# Review of an antibody Fv designed against a Helicobacter DUF86 protein

A phenylalanine on one of the target's helices marked this site, lying within reach of both antibody chains and close to a neighboring helix rich in charged residues. The target was a DUF86 domain-containing protein from Helicobacter. All structures and binding effects described here were computed rather than measured.

Target sequence: MFSQESIEKLKDVRDRIQYIFNICKEHKGISIALEDTEQAQPAIIMHFIVCKENIEKITYYGDDIFEIFSKEEIVGFRGIRNIASHDYDGLNLAIIEKTIREFLPQIKDRIDTFLEQQENVFTHKKAH

Starting Fv: VH: QVQLVQSGAEVKKPGSSVKVSCKASGGTFDDYDYSWVRQAPGQGLEYLGWIDPEIDYTKYNEKFKGRVTITADKSTSTAYMELSSLRSEDTAVYYCAREYYFSWLYSGDMYWGQGTMVTVSS VL: DVVMTQSPLSLPVTLGQPASISCRSSQSLRFLRVFSLLYWFQQRPGQSPRRLIYKASNRDSGVPDRFSGSGSGTDFTLKISRVEAEDVGVYYCMQSLQWPYTFGQGTKLEIK

Predicted complex (target, then binder):
Amino acid sequence: MFSQESIEKLKDVRDRIQYIFNICKEHKGISIALEDTEQAQPAIIMHFIVCKENIEKITYYGDDIFEIFSKEEIVGFRGIRNIASHDYDGLNLAIIEKTIREFLPQIKDRIDTFLEQQENVFTHKKAH
Amino acid sequence: QVQLVQSGAEVKKPGSSVKVSCKASGGTFDDYDYSWVRQAPGQGLEYLGWIDPEIDYTKYNEKFKGRVTITADKSTSTAYMELSSLRSEDTAVYYCAREYYFSWLYSGDMYWGQGTMVTVSS
Amino acid sequence: DVVMTQSPLSLPVTLGQPASISCRSSQSLRFLRVFSLLYWFQQRPGQSPRRLIYKASNRDSGVPDRFSGSGSGTDFTLKISRVEAEDVGVYYCMQSLQWPYTFGQGTKLEIK
């Protein structure tokens, strides 16, 4: 069972993934949002960076991050941070767009499932 | 250029331990994951475990029941694998490998050490 | 553990002719419904393994374009369009979907 601190970090990651979706919806498209270099693009990238940092903090709280995330998911967030730090070229924006479209929904679903499982375990312990 | 140089061959007695080093050059040590894979003579490949130095995480193959310890030393850019309670079936070439992840769609190049022969005999 | 089964285990090929190696996993290797976590390695005699293909179909840097990977789910194929003398060695598939990562038995490619 994950610590309360780790659970709070996971909830923040879930919420930030949703904020990315909301920004894209408000701009009526992922590529359109990523073309807004003044506001939507920096906001989306910042949410990715915070997700990466919060995921990694779970290890600091003594919980096994790989109970939730595969190695590919962890390195995927690291890859986005690396793109954001060094290069915003069109190829890199295409990678970010594909990540939002094809990976983030499934990652959010995984987090939602895990958080539900943690609530069930907590409720069972409390009943005893 | 990126290189992984492993420590030399070892002959060990059953029940002892071996620690193999893997010195990395090129790039920043913490940007890579380091894996350990072994190959018994005439046999295939088998993962022992891996370490992610950026998040200080280590994963082990449970087949070895805690006999494997993988560590990393950033100050010397060296990864280590220690195998304890050696048995004759642990005779193998032990490889280190490292990989940089560029993105979810594409991987960076993968590099392998030259291998370290560990012979366990009485 | 995910079991990786290669076929054939021994593959004699005439120089300049194509070669095909099959790999089957005991469960789907599909990740996030986007790609398969299947890899191909080459081990030349007396050398360390070398990754040729990652995520089923992507060639590593410096790998000749005569090597190609295909397949998804549970069935994967490595093809060499024209075998050269330097291609002699053992070829392994490997999965990274489920820990521990596991290799196939290997396919020994020889020039006949």

Binder residues carry H: (heavy chain) or L: (light chain) and are numbered sequentially along each chain. Target residues, including that phenylalanine, F103, have no prefix. Each variant was compared with the template, the best design up to that point.

## The F103 patch and its surroundings

The H:W104F, L:F31Y variant was predicted to gain affinity and became the template. H:F104 gave up the tryptophan's hydrogen bonds to the backbone of E72 and G76, but stayed against G76, F77, T99, F103 and I107 and also reached I80. L:Y31 made hydrogen bonds to S70 and E73, which phenylalanine could not. A better nonpolar fit, the new hydroxyl, or both may have helped.

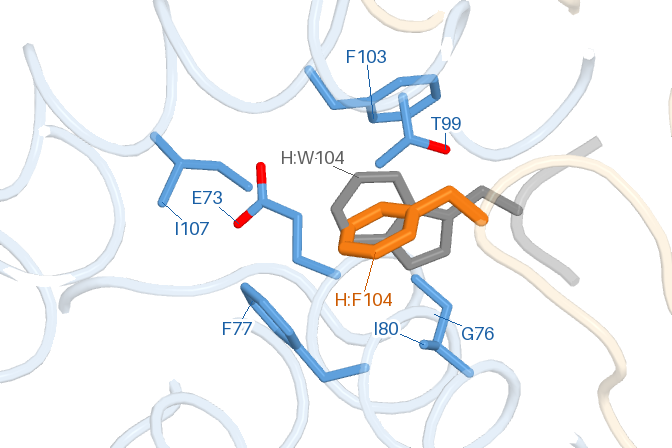
H:W104F beside G76, F77, I80 and F103, with the old side chain in gray, the new one in orange and target residues in blue. Throughout, dashed lines are the polar contacts of just the one model drawn; a bond that most other predictions lack is treated as absent in the text.

After H:D31N, H:I55R and H:L105D, predicted affinity was much lower, and the complex could not be modelled reliably. In the template, H:D31 had bonded to R81 and H86, H:I55 had touched E56, and H:L105 had rested on I95, K98 and F103. Disturbing a salt bridge and nonpolar packing together may have been too costly.

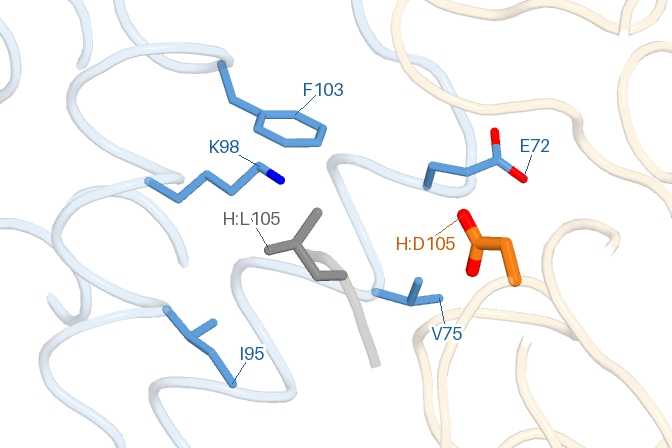
H:L105D laid onto the template's pose, near I95, K98 and F103.

H:F102Y with L:V34G brought a predicted loss in complex formation. The tyrosine met I83 as the phenylalanine had, whereas glycine gave up the valine's contact with F103. Thinner packing on F103 seemed the likelier cause, and a new hydrogen bond from L:S96 to E72 did not rescue the variant.

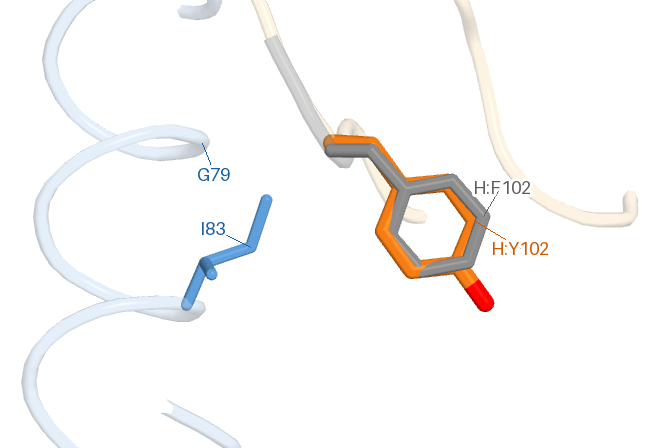
H:F102Y next to G79 and I83.

The H:D52E, H:F104G, L:L37I variant was predicted to lose a great deal of affinity and had no dependable placement on the target. The original residues had paired with R78, filled the patch around F77 and F103, and touched E72, respectively. Deleting the ring was the most drastic change and so the main suspect.

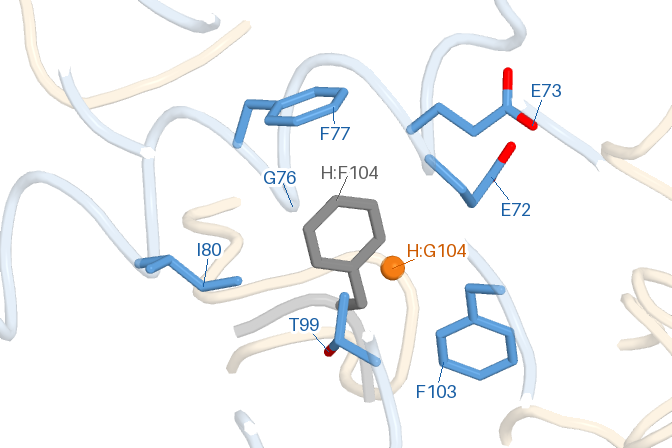
H:F104G among G76, F77, I80, T99 and F103.

## R78, N82 and the edges of the patch

After H:D52G alone, predicted affinity was higher, and the mutation joined the template. The aspartate's salt bridge to R78 disappeared, and glycine made no lasting contact. At N82, a hydrogen bond from H:D31 replaced packing by H:Y100. These contacts did not clearly explain the gain, though crowding of negative charge with H:D33 and H:E54 may have eased.

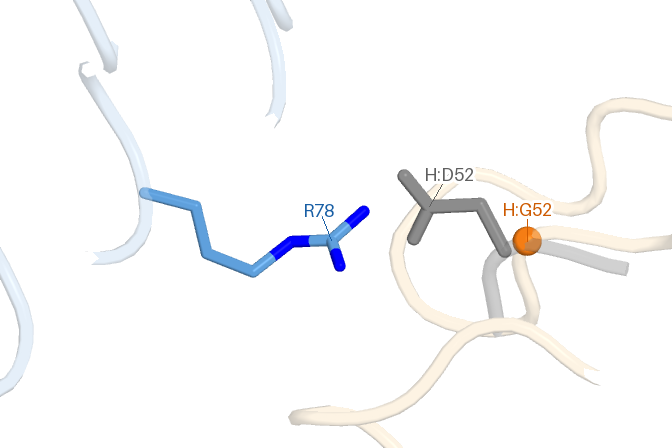
H:D52G beside R78.

Combining H:Y100N, L:Y31Q and L:L32H caused a large loss in predicted binding. H:Y100 had only grazed N82, and asparagine held no contact. L:Q31 kept the bond to S70 but lost the tyrosine's bond to E73 and its packing on S70, E72 and F103. L:H32 added hydrogen bonds to E73 and Q106, suggesting that new polar contacts could not make up for the missing tyrosine rings.

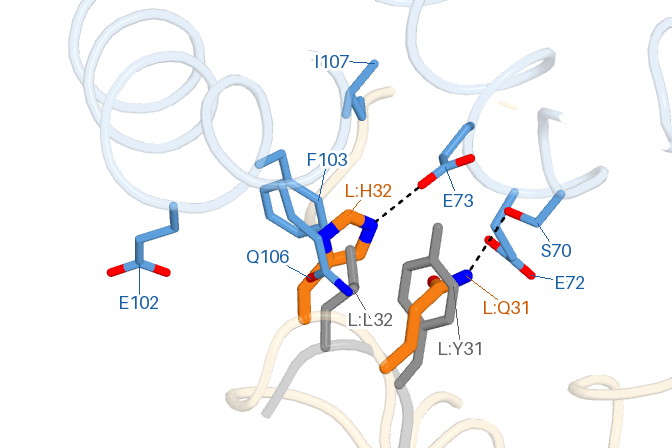
L:L32H and L:Y31Q with S70, E72, E73, F103 and Q106.

The H:D31A, H:Y101M, L:F35P variant lost much of its predicted affinity, and its binding geometry was left uncertain. H:D31 had hydrogen-bonded to N82, H:Y101 had covered V75, and L:F35 had lain against E72 and F103. Any of these could have mattered, and proline might also have distorted CDR-L1.

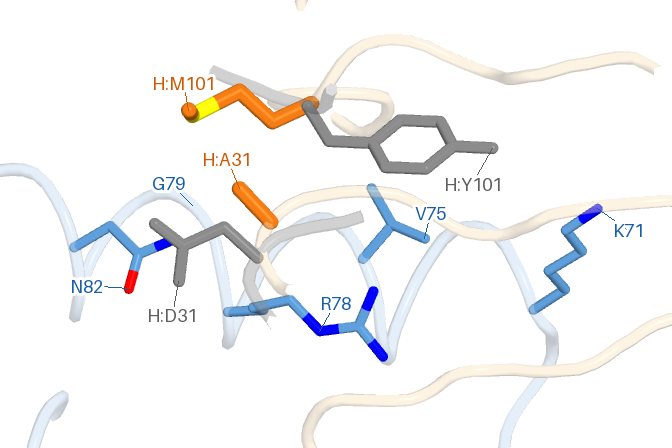
H:Y101M and H:D31A near K71, V75, R78 and N82.

After H:F102Q, H:F104W and H:L105P, computed affinity was far lower. H:Q102 stayed marginal, like its predecessor, and tryptophan covered much the same surface as phenylalanine. Proline kept only the leucine's contact with F103, abandoning I95 and K98. That loss, a constrained CDR-H3 backbone or the bulkier ring could have been responsible.

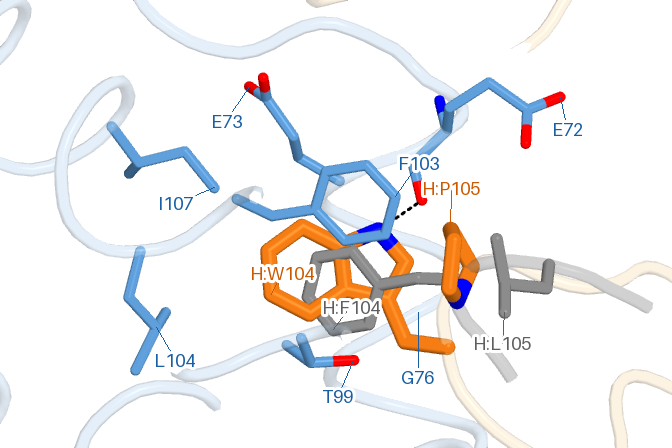
H:F104W and H:L105P against E73, G76, T99, F103 and I107.

## K71, G79 and K98

For L:Y101F alone, the predicted consequence was a loss of binding, so the template kept tyrosine. Phenylalanine settled against K71, which tyrosine had only brushed. Elsewhere, the H:D31 bond to N82 and the H:E54 salt bridge to R78 vanished, perhaps outweighing new links from H:K59 to D64 and from the L:L32 backbone to Q106.

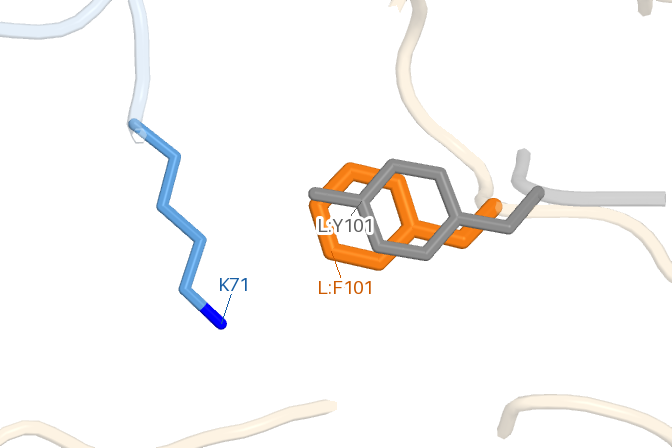
L:Y101F beside K71.

The H:S103G, H:L105E, L:Y101F variant was predicted to gain affinity, and all three mutations were carried forward. Where serine had made only glancing contact, H:G103 formed a backbone-to-backbone hydrogen bond with G79, plausibly because two glycines can approach closely. H:E105 exchanged the leucine's packing for a salt bridge with K98, and L:F101 again lay against K71. Since L:Y101F alone had been unfavorable, the gain probably depended on one or both heavy-chain mutations.

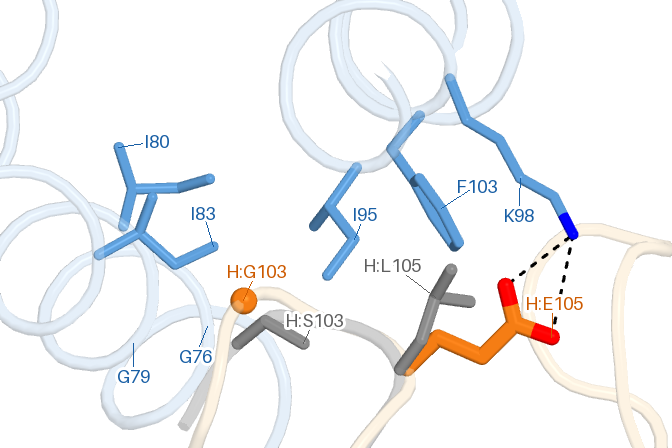
H:S103G and H:L105E with G79, I95, K98 and F103.

## The surface between F77 and F103

After H:Y100K and H:F104Y, predicted affinity was much lower. Lysine preserved the contact with N82. H:Y104 hydrogen-bonded to the backbone of E73 but no longer touched F77 or I80, as though the hydroxyl had drawn the ring away from its nonpolar partners. The lysine's added charge may also have contributed.

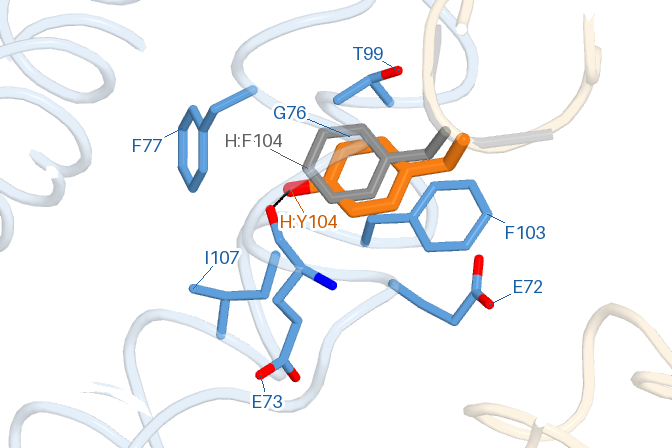
H:F104Y among E72, E73, G76, F77 and F103.

H:F104Y with L:Y31F and L:L32I gave a large predicted loss in complex formation. This time the tyrosine bonded to E102 and left G76, F77, I80 and I107, again suggesting a hydroxyl poorly suited to the patch. The light-chain mutations also removed the L:Y31 bond to E73 and the L:L32 backbone bond to Q106, so the cause was not isolated.

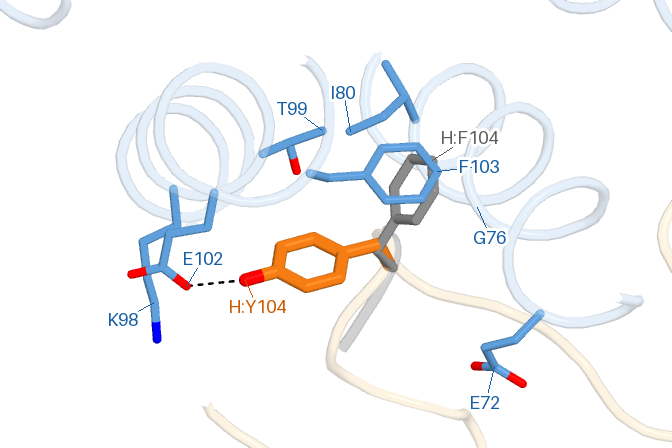
H:F104Y with G76, I80, T99, E102 and F103.

The H:I55Y, H:K59Y, H:F104M variant was predicted to lose affinity heavily. The tyrosines retained the contacts with E56 and F66, and H:Y59 added I65. Methionine kept most of the phenylalanine's partners but missed I80, while H:Y57 left I74 and L:R33 lost its bond to Q106. A flexible chain may have filled the patch less well than a ring, but the contact changes were modest for so large a drop.

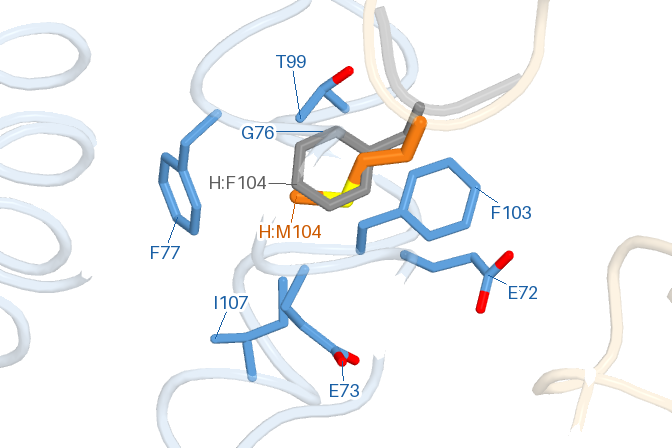
H:F104M against G76, F77, T99, F103 and I107.

## The light chain at E72 and K71

After L:R33Q and L:L37F, expected affinity was far lower. Glutamine dropped the arginine's hydrogen bond to Q106. The larger L:F37 touched S70 as well as E72, and E72 lost its salt bridge with L:K55 and its packing with L:Y31 while gaining hydrogen bonds from L:Y39 and L:S96. The extra bulk may have forced a poorer arrangement around that glutamate.

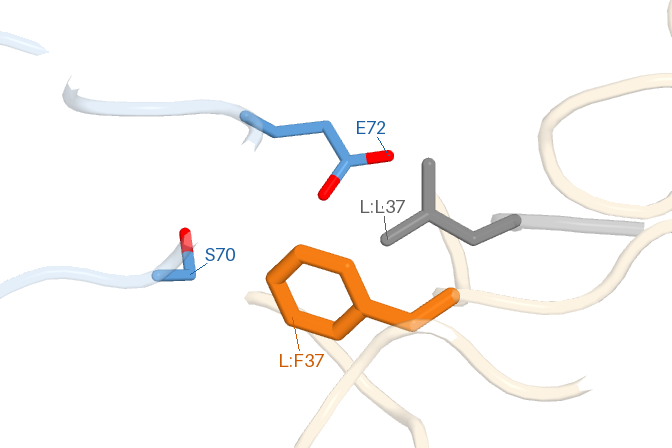
L:L37F beside S70 and E72.

The reversion L:F101Y led to a loss in predicted binding. Contact with K71 became marginal again, although H:E54 recovered its salt bridge with R78. Tyrosine had been preferred here in the earlier template, so the better residue apparently depended on whether CDR-H3 carried H:S103G and H:L105E. The contacts did not explain that reversal.

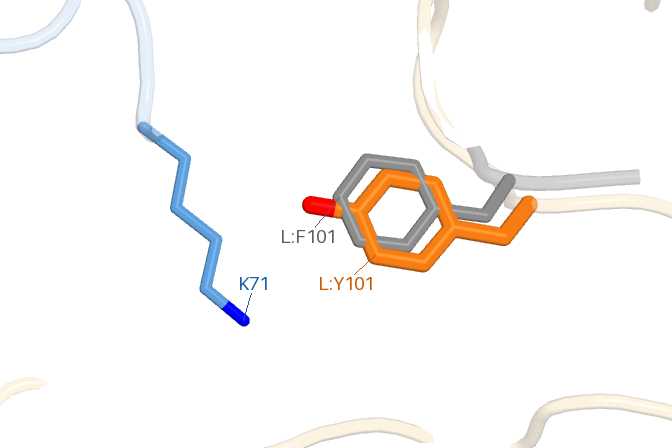
L:F101Y beside K71.

## The whole interface

The best design carried H:D52G, H:S103G, H:W104F, H:L105E, L:F31Y and L:Y101F. It was predicted to bind far better than the starting Fv, with a confidently modelled interface.

Final Fv: VH: QVQLVQSGAEVKKPGSSVKVSCKASGGTFDDYDYSWVRQAPGQGLEYLGWIGPEIDYTKYNEKFKGRVTITADKSTSTAYMELSSLRSEDTAVYYCAREYYFGFEYSGDMYWGQGTMVTVSS VL: DVVMTQSPLSLPVTLGQPASISCRSSQSLRYLRVFSLLYWFQQRPGQSPRRLIYKASNRDSGVPDRFSGSGSGTDFTLKISRVEAEDVGVYYCMQSLQWPFTFGQGTKLEIK

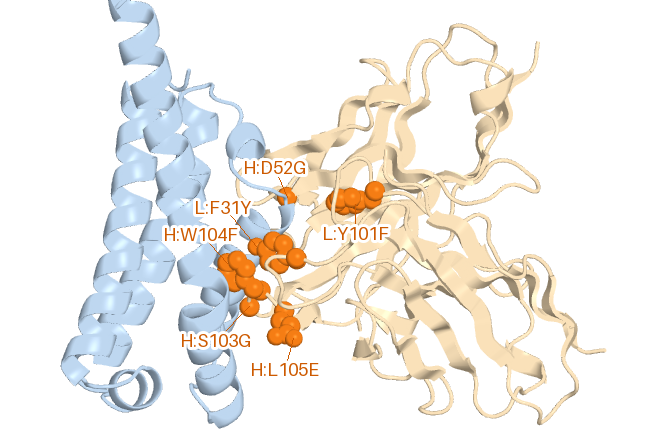
The final complex, with the target in pale blue, the binder in pale orange and side chains that differ from the start as orange spheres.

The predictions favored a nonpolar center, with phenylalanine at H:104 against G76, F77, I80, T99, F103 and I107, and with L:L32, L:V34 and L:F35 gathered around F103. Every variant that replaced H:F104 fared much worse, although each carried other mutations too.

Around that center they favored tyrosine at L:31, offering a ring to F103 and a hydroxyl to E73. Glycine at H:103 against G79 and glutamate at H:105 opposite K98 were favored as a pair, and with them came a preference for phenylalanine at L:101 against K71. H:D33, H:E54 and L:K55 supplied complementary charges at the rim, yet glycine was preferred to a salt-bridging aspartate at H:52.

The predictions argued against variants that stripped packing from F103, put proline into the contacting loops or added bulk beside E72. An extra hydrogen bond or salt bridge was a poor guide to predicted affinity, and a mutation's value could reverse once the rest of the interface had changed.